The target is a bacterial DUF4186 domain-containing protein, with this sequence: MNSLFPDLFDEGKTPEAPAAAQPTPEYDLTDLFERLSHSPFRSRFRLKPADIAYIREKGMDTIRQHAADFVRKRLAPAVIPNDGKQTPMRGHPVFIAQHATGCCCRGCFAKWHHIPAGRPLTPEEQRYAVSVLMKWIEQFT

The starting design is a 64-residue minibinder: REISQADMHRLHQLGDRGEYRAGQREVDRLMRKYARILSPEELRRAYAELEFFRELFREAEAAQ

Backbone model:
């Protein structure tokens, strides 16, 4: 080991901010949300007062965990079963967010997020989807 | 469960394409389709979702 080894451990690699300090900032969602705002269809989805109350009761960390679970189970699989469950319109704020942001099915996900159907979502793509859902939900809290 | 994923995706495609009158007609078609298939309780839930889409399409059309 020589004097260059400390540089390899030093600032050159610390572009990685502490995870606790930056829950979602690695994704630039500005363009996506601008495009969504220009869609008369997508821009009409809203959280209702009951949805907002549910979020406040459970807390955003819990809602994020629910979003991650829904993405893993309902969006990430490569194949959506015939006559399988679609993303519901009600029952959870995350479901509404999925419809509002094009995370409701893999066809919409490909269109709005440019992540192709036909294969499982990677863990990174799942984290991306969760970040989109949480950003949309945060607009109402 | 009540409305198939394919039917729901078609409604999303019509909305994303701005085909709001076609979307309203598709809601009508789906209401007739599911009236022949679902139990009364299931149909009530499906109609609530389909009416939500009809309202979205009407509002989006009016905003153009």
């Amino acid at each position: 080991m020589n004097s260059l080894f400390p540089d390899l451990f030093d600032e050159g690699k610390t572009p990685e901010a502490p995870a606790a300090a930056q829950p979602t900032p690695e994704y630039d969602l500005t363009d996506l949300f601008e495009r969504l705002s220009h869609s008369p269809f997508r821009s009409r989805f809203r959280l209702k007062p009951a949805d907002i109350a549910y979020i406040r009761e459970k807390g955003m960390d819990t809602i994020r965990q629910h979003a991650a679970d829904f993405v893993r189970k309902r969006l990430a699989p490569a194949v959506i079963p015939n006559d399988g469950k679609q993303t519901p319109m009600r029952g959870h704020p995350v479901f509404i967010a999925q419809h509002a942001t094009g995370c409701c099915c893999r066809g919409c996900f490909a269109k709005w997020h440019h992540i192709p159907a036909g294969r499982p979502l990677t863990p990174e793509e799942q984290r991306y989807a969760v970040s989109v859902l949480m950003k949309w939900i945060e607009q109402f809290t | 469960r009540e409305i198939s994923q394919a039917d729901m995706h078609r409604l999303h495609q019509l909305g994303d394409r701005g085909e709001y009158r076609a979307g309203q007609r598709e809601v009508d078609r789906l209401m007739r389709k599911y009236a022949r298939i679902l139990s009364p309780e299931e149909l009530r839930r499906a109609y609530a979702e389909l009416e939500f889409f009809r309202e979205l399409f009407r509002e989006a059309e009016a905003a153009q």

The binder meets the target mainly through its first and third helices. Helix 1 faces target H99, C104 and C108, along with R42, K111 and W112. Helix 3 lies against the aromatic rings of target F41 and F45, beside the positively charged R44. Nothing here is measured: every structure and every effect on binding is a computed prediction. Each design is built on the running best, initially the starting design, and compared with it.

Carrying G15Y+A60L, the binder is predicted to be far weaker than the starting design. Binder G15 in helix 1 only grazes target F41, and A60 in helix 3 sits at the edge of target P40 and R44. The variant cannot be placed reliably, so its contacts are unknown. Crowding by larger side chains is plausible, but neither substitution can be singled out. Both are dropped.

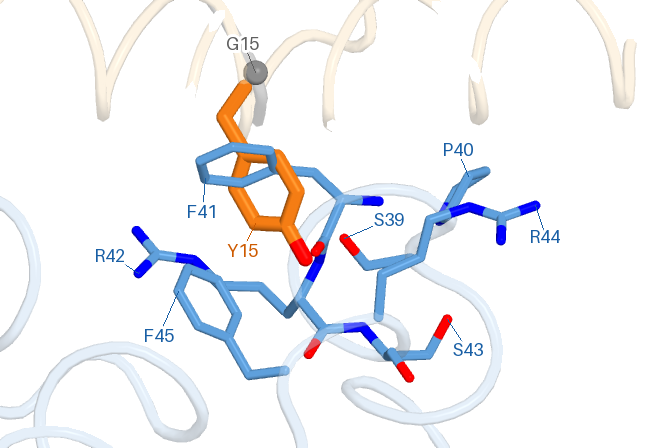
G15Y is overlaid on the earlier pose near target F41 and R42, with the old side chain gray, the new one orange and target residues blue. Each close-up shows one of several predicted models, with close polar atoms joined by dashes; the text follows the consensus of the predictions, so the two can differ.

With E59R, predicted affinity for the target worsens. Binder E59 in helix 3 forms a salt bridge with target R44, whereas an arginine there hardly reaches it. Replacing an attractive pair with like charges probably explains the loss, and E59 stays.

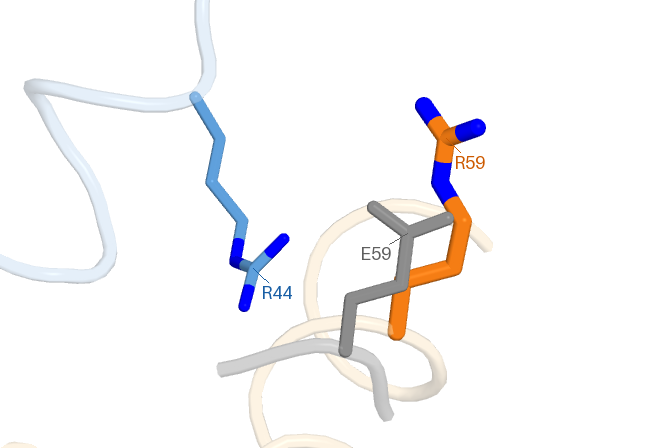
E59R is shown beside target R44.

For this binder, A63Q is expected to be roughly binding-neutral. Near the end of helix 3, alanine and glutamine alike only brush target R44. The longer polar side chain seems to find nothing useful to do, so the starting design remains the running best.

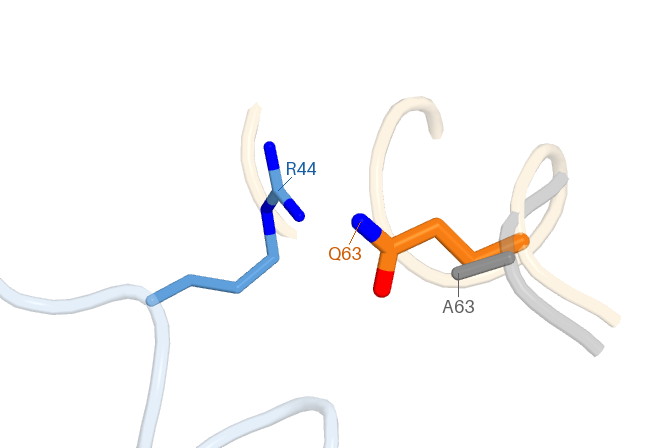
A63Q is shown with target R44.

The computed verdict on S4P+H12N is beneficial. In helix 1, binder H12 rests against target F41, C104 and C108 and hydrogen-bonds to H99. Asparagine keeps that bond and the cysteine contacts, and trades F41 for packing and a hydrogen bond with target R42. In the binder's opening loop, position 4 merely exchanges a glancing contact with target D83 for one with N82. A compact amide may suit this partly polar site, although the effects of the two substitutions are not separated. Both enter the running best.

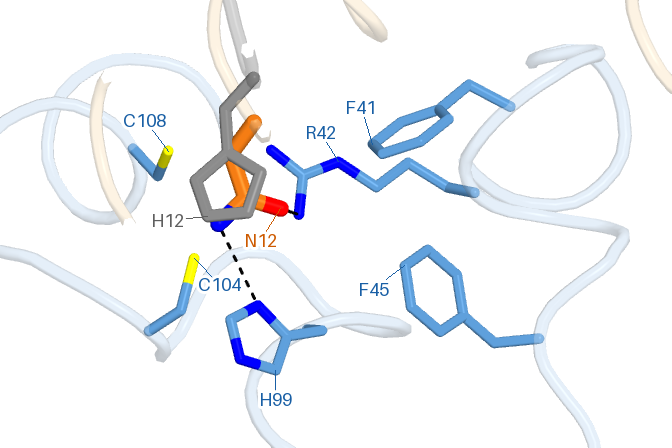
H12N is shown among target F41, R42, H99, C104 and C108.

Weaker binding to the target is computed for N12Y. The tyrosine still hydrogen-bonds to target H99 and lies against F41, R42 and the cysteines, while binder A60 gains contact with target P40. The hydrogen bond to target R42 disappears, however. The added packing apparently fails to make up for the amide's fit, and N12 is kept.

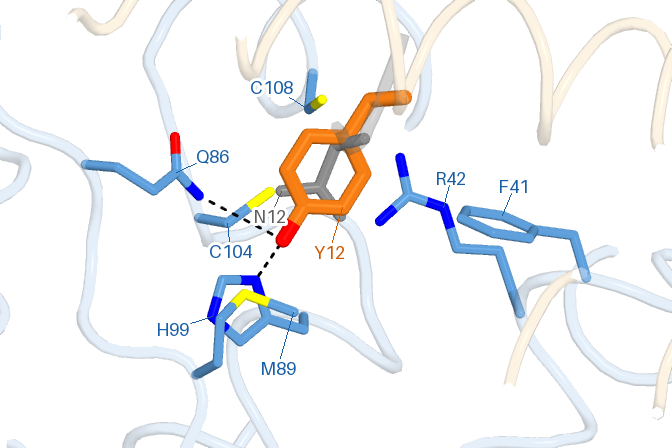
N12Y is shown with target F41, R42, H99, C104 and C108.

R1Q is about neutral for predicted binding. Binder R1, at the tip of the opening loop, has no lasting contact with the target, and glutamine only skims target K85. So peripheral a residue probably contributes little, and the substitution is not adopted.

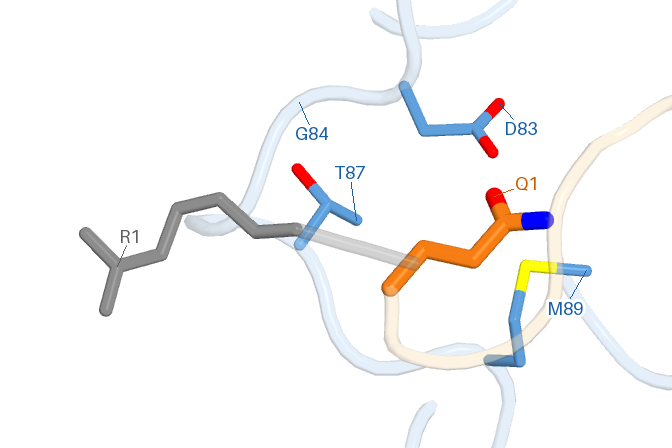
R1Q is shown near target D83, G84, T87 and M89, with the old binder overlaid on the new pose.

Carrying A60W, the binder is expected to be weaker than the running best. Alanine scarcely meets target P40 and R44, while tryptophan presses against both and against F41. Over in helix 1, binder D16 loses its packing with target K111. The large ring may gain local contact at the expense of how the rest of the binder sits, and A60 stays.

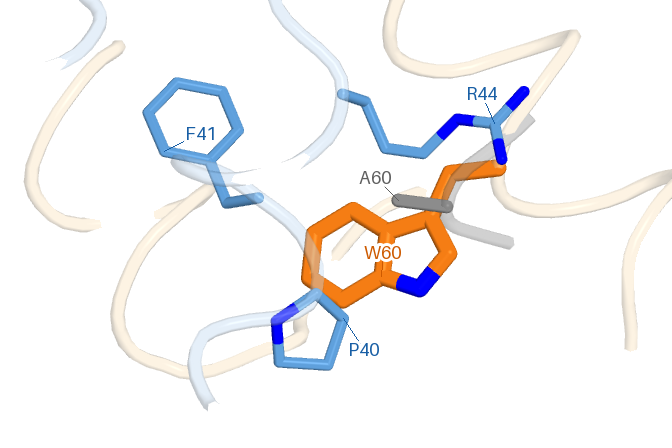
A60W is shown with target P40, F41 and R44.

With E2L+F53Y, modelled affinity worsens. Binder E2 in the opening loop gives up a salt bridge with target R74, leaving leucine in only faint contact with R74, Q86 and P88. In helix 3, the ring at position 53 keeps target F41 but exchanges H99 for M89. Binder Y20 gains contact with target P40, and binder N12 stops packing against target R42. Either substitution could be responsible, and neither is kept.

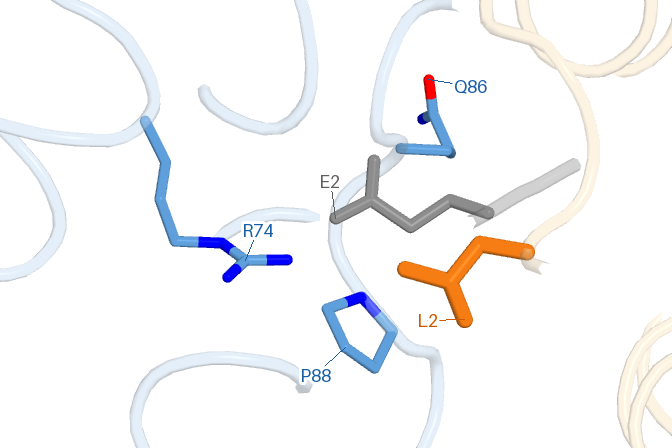
E2L is shown near target R74, Q86 and P88, with the old binder overlaid on the new pose.

For this binder, L11H+L56Y is predicted to hinder binding. Position 11 in helix 1 loses its slight touch on target F41. In helix 3, tyrosine retains the contacts of L56 with target R44 and F45, and adds packing with F41 and a hydrogen bond to its backbone. Binder N12 again loses packing with target R42. The ring may be too bulky, or histidine may suit helix 1 poorly. Both are discarded.

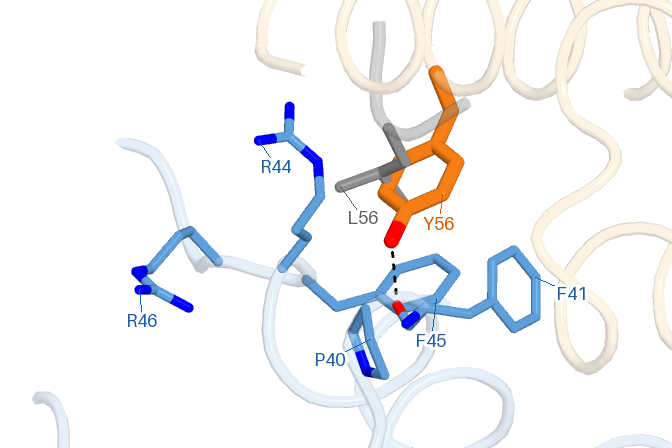
L56Y is shown with target F41, R44 and F45.

The computed verdict on R1S+D16Q is strongly detrimental, and no dependable bound structure emerges. Binder D16 in helix 1 ordinarily forms a salt bridge with target R42, hydrogen-bonds to W112 and rests against K111. Glutamine is longer and lacks the negative charge that suits this basic patch. Since binder R1 has no stable contact, D16Q is the likelier cause, though it is not tested alone. The running best is unchanged.

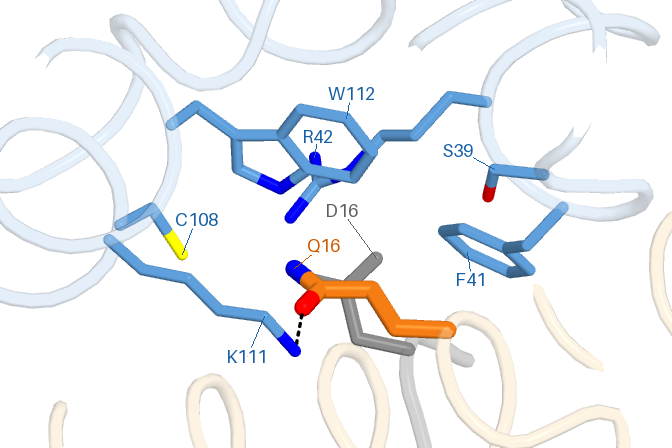
D16Q is shown with target R42, K111 and W112.

Weaker binding is computed for F53K. Binder F53 sits against target F41 and H99. Lysine keeps H99 and even hydrogen-bonds to it, but leaves F41, and binder N12 loses packing with target R42. A flexible, charged chain seems a poor replacement for a nonpolar ring here, so F53 stays.

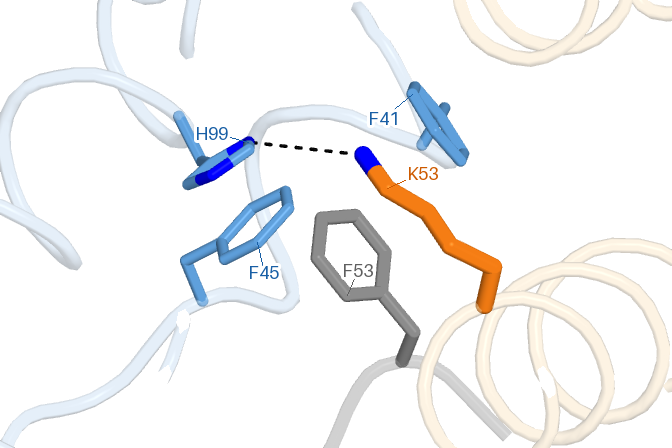
F53K is shown with target F41, F45 and H99.

E2L+M8T is roughly neutral for modelled binding. Position 2 trades its salt bridge with target R74 for packing against P88. In helix 1, binder M8 lies against target F95 and H99, whereas the shorter threonine only grazes Q86. The changes may offset each other, or each may matter little. The pair is not adopted, but it hints that F53Y is the costlier part of E2L+F53Y.

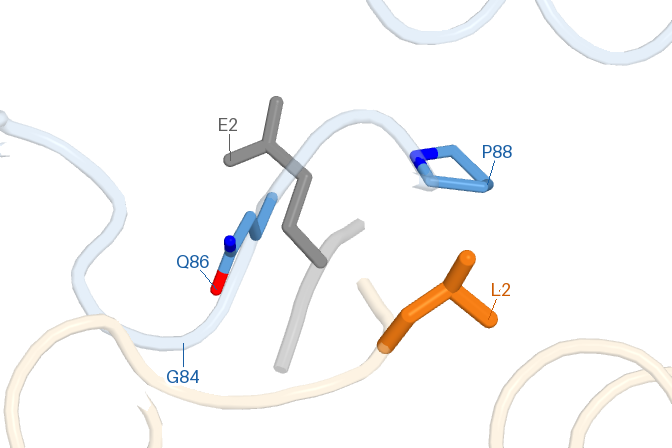
E2L is shown near target G84, Q86 and P88, with the old binder overlaid on the new pose.

Carrying L11V, the binder is predicted to bind much like the running best, which keeps L11. Valine gives up only a marginal contact with target F41. Binder N12 also loses packing with target R42, so that loss alone probably does not explain the earlier setbacks in which it appears.

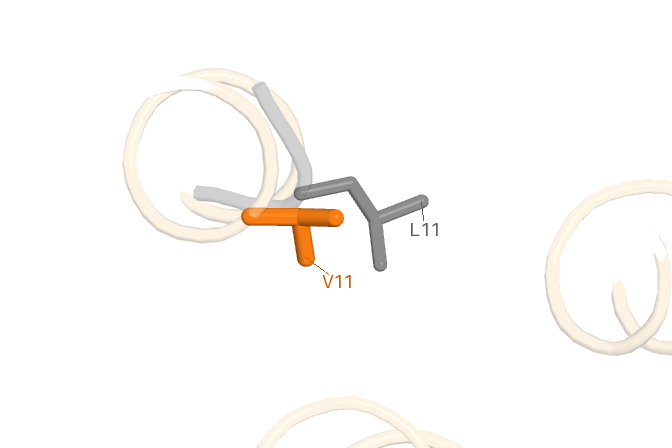
L11V is shown with no target residue close enough to draw.

With N12W, predicted affinity worsens. Tryptophan spreads across target F41, R42, F45, M89, H99 and C108, but the hydrogen bonds to R42 and H99 vanish and the binder shifts on the target. Together with N12Y, this suggests that compact polar fit matters more here than contact area. N12 is retained.

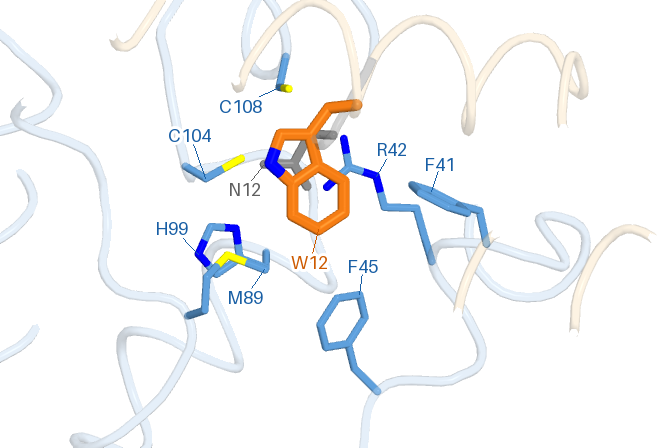
N12W is shown among target F41, R42, F45, M89 and H99.

For this binder, L56I is predicted to help binding. Isoleucine keeps leucine's contacts with target R44 and F45 and adds F41, while binder A60 settles against target P40. The two side chains are equal in size, so the gain probably comes from shape: branching nearer the backbone may fit the aromatic patch without tyrosine's bulk. L56I joins the running best.

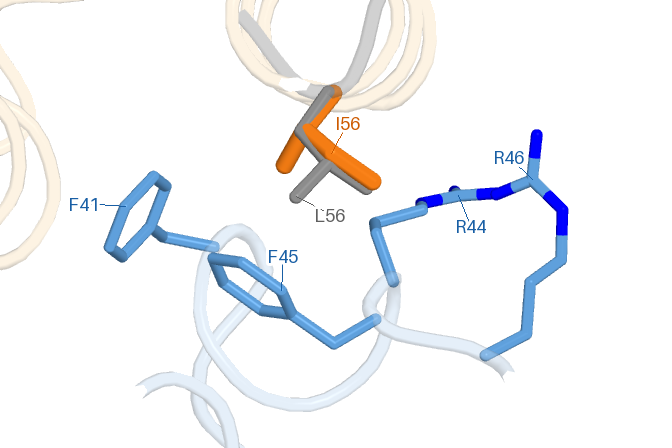
L56I is shown with target F41, R44, F45 and R46.

The computed verdict on E49L is beneficial. Binder E49 in helix 3 forms a salt bridge with target R90 and lies against F95. Leucine gives up the bridge and keeps F95, and binder M8 gains packing with target H99. A nonpolar neighbor probably suits the F95 ring better than a carboxylate, which is costly to shield from water. E49L is carried forward.

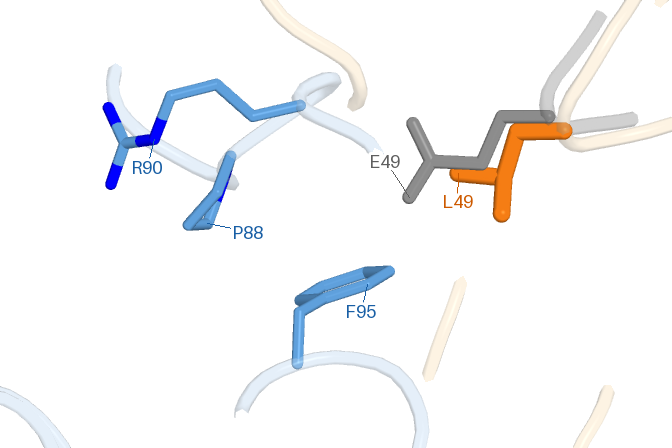
E49L is shown with target P88, R90 and F95.

The best design overall carries S4P+H12N+E49L+L56I. It is predicted to bind far better than the starting design, and its interface is modelled with confidence.

Its sequence is: REIPQADMHRLNQLGDRGEYRAGQREVDRLMRKYARILSPEELRRAYALLEFFREIFREAEAAQ

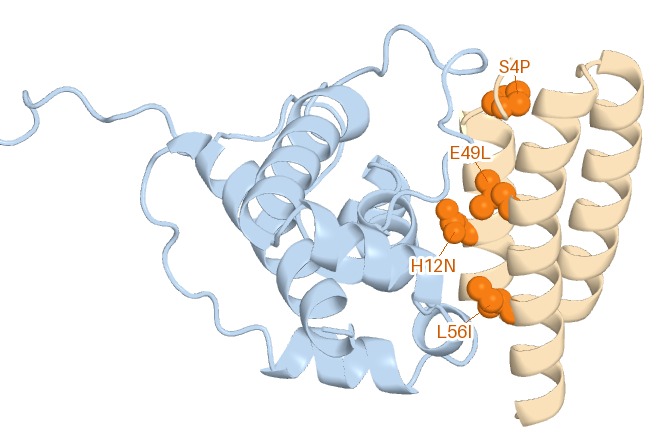
The final complex is shown with the target pale blue, the binder pale orange and the side chains that differ from the start as orange spheres.

The predictions favor a binder with precise polar contacts on helix 1. Position 12 does best with a compact asparagine that hydrogen-bonds to target H99 and nestles against R42, C104 and C108. Position 16 appears to need an acidic side chain facing target R42, K111 and W112.

On helix 3, they favor well-fitted nonpolar side chains: leucine at 49 against target F95, phenylalanine at 53 against target F41, F45 and H99, and isoleucine at 56 against target F41, R44 and F45. Binder F52 and F57 complete this face, though neither is varied. Position 59 is best left acidic, pairing with target R44 at the start and R46 in the final design.

Binder positions 1, 11 and 63 tolerate the single substitutions tried but gain nothing from them. The predictions disfavor tyrosine or tryptophan at 12, tryptophan at 60, and positive charge at 53 or 59, even when the new side chain adds a contact of its own.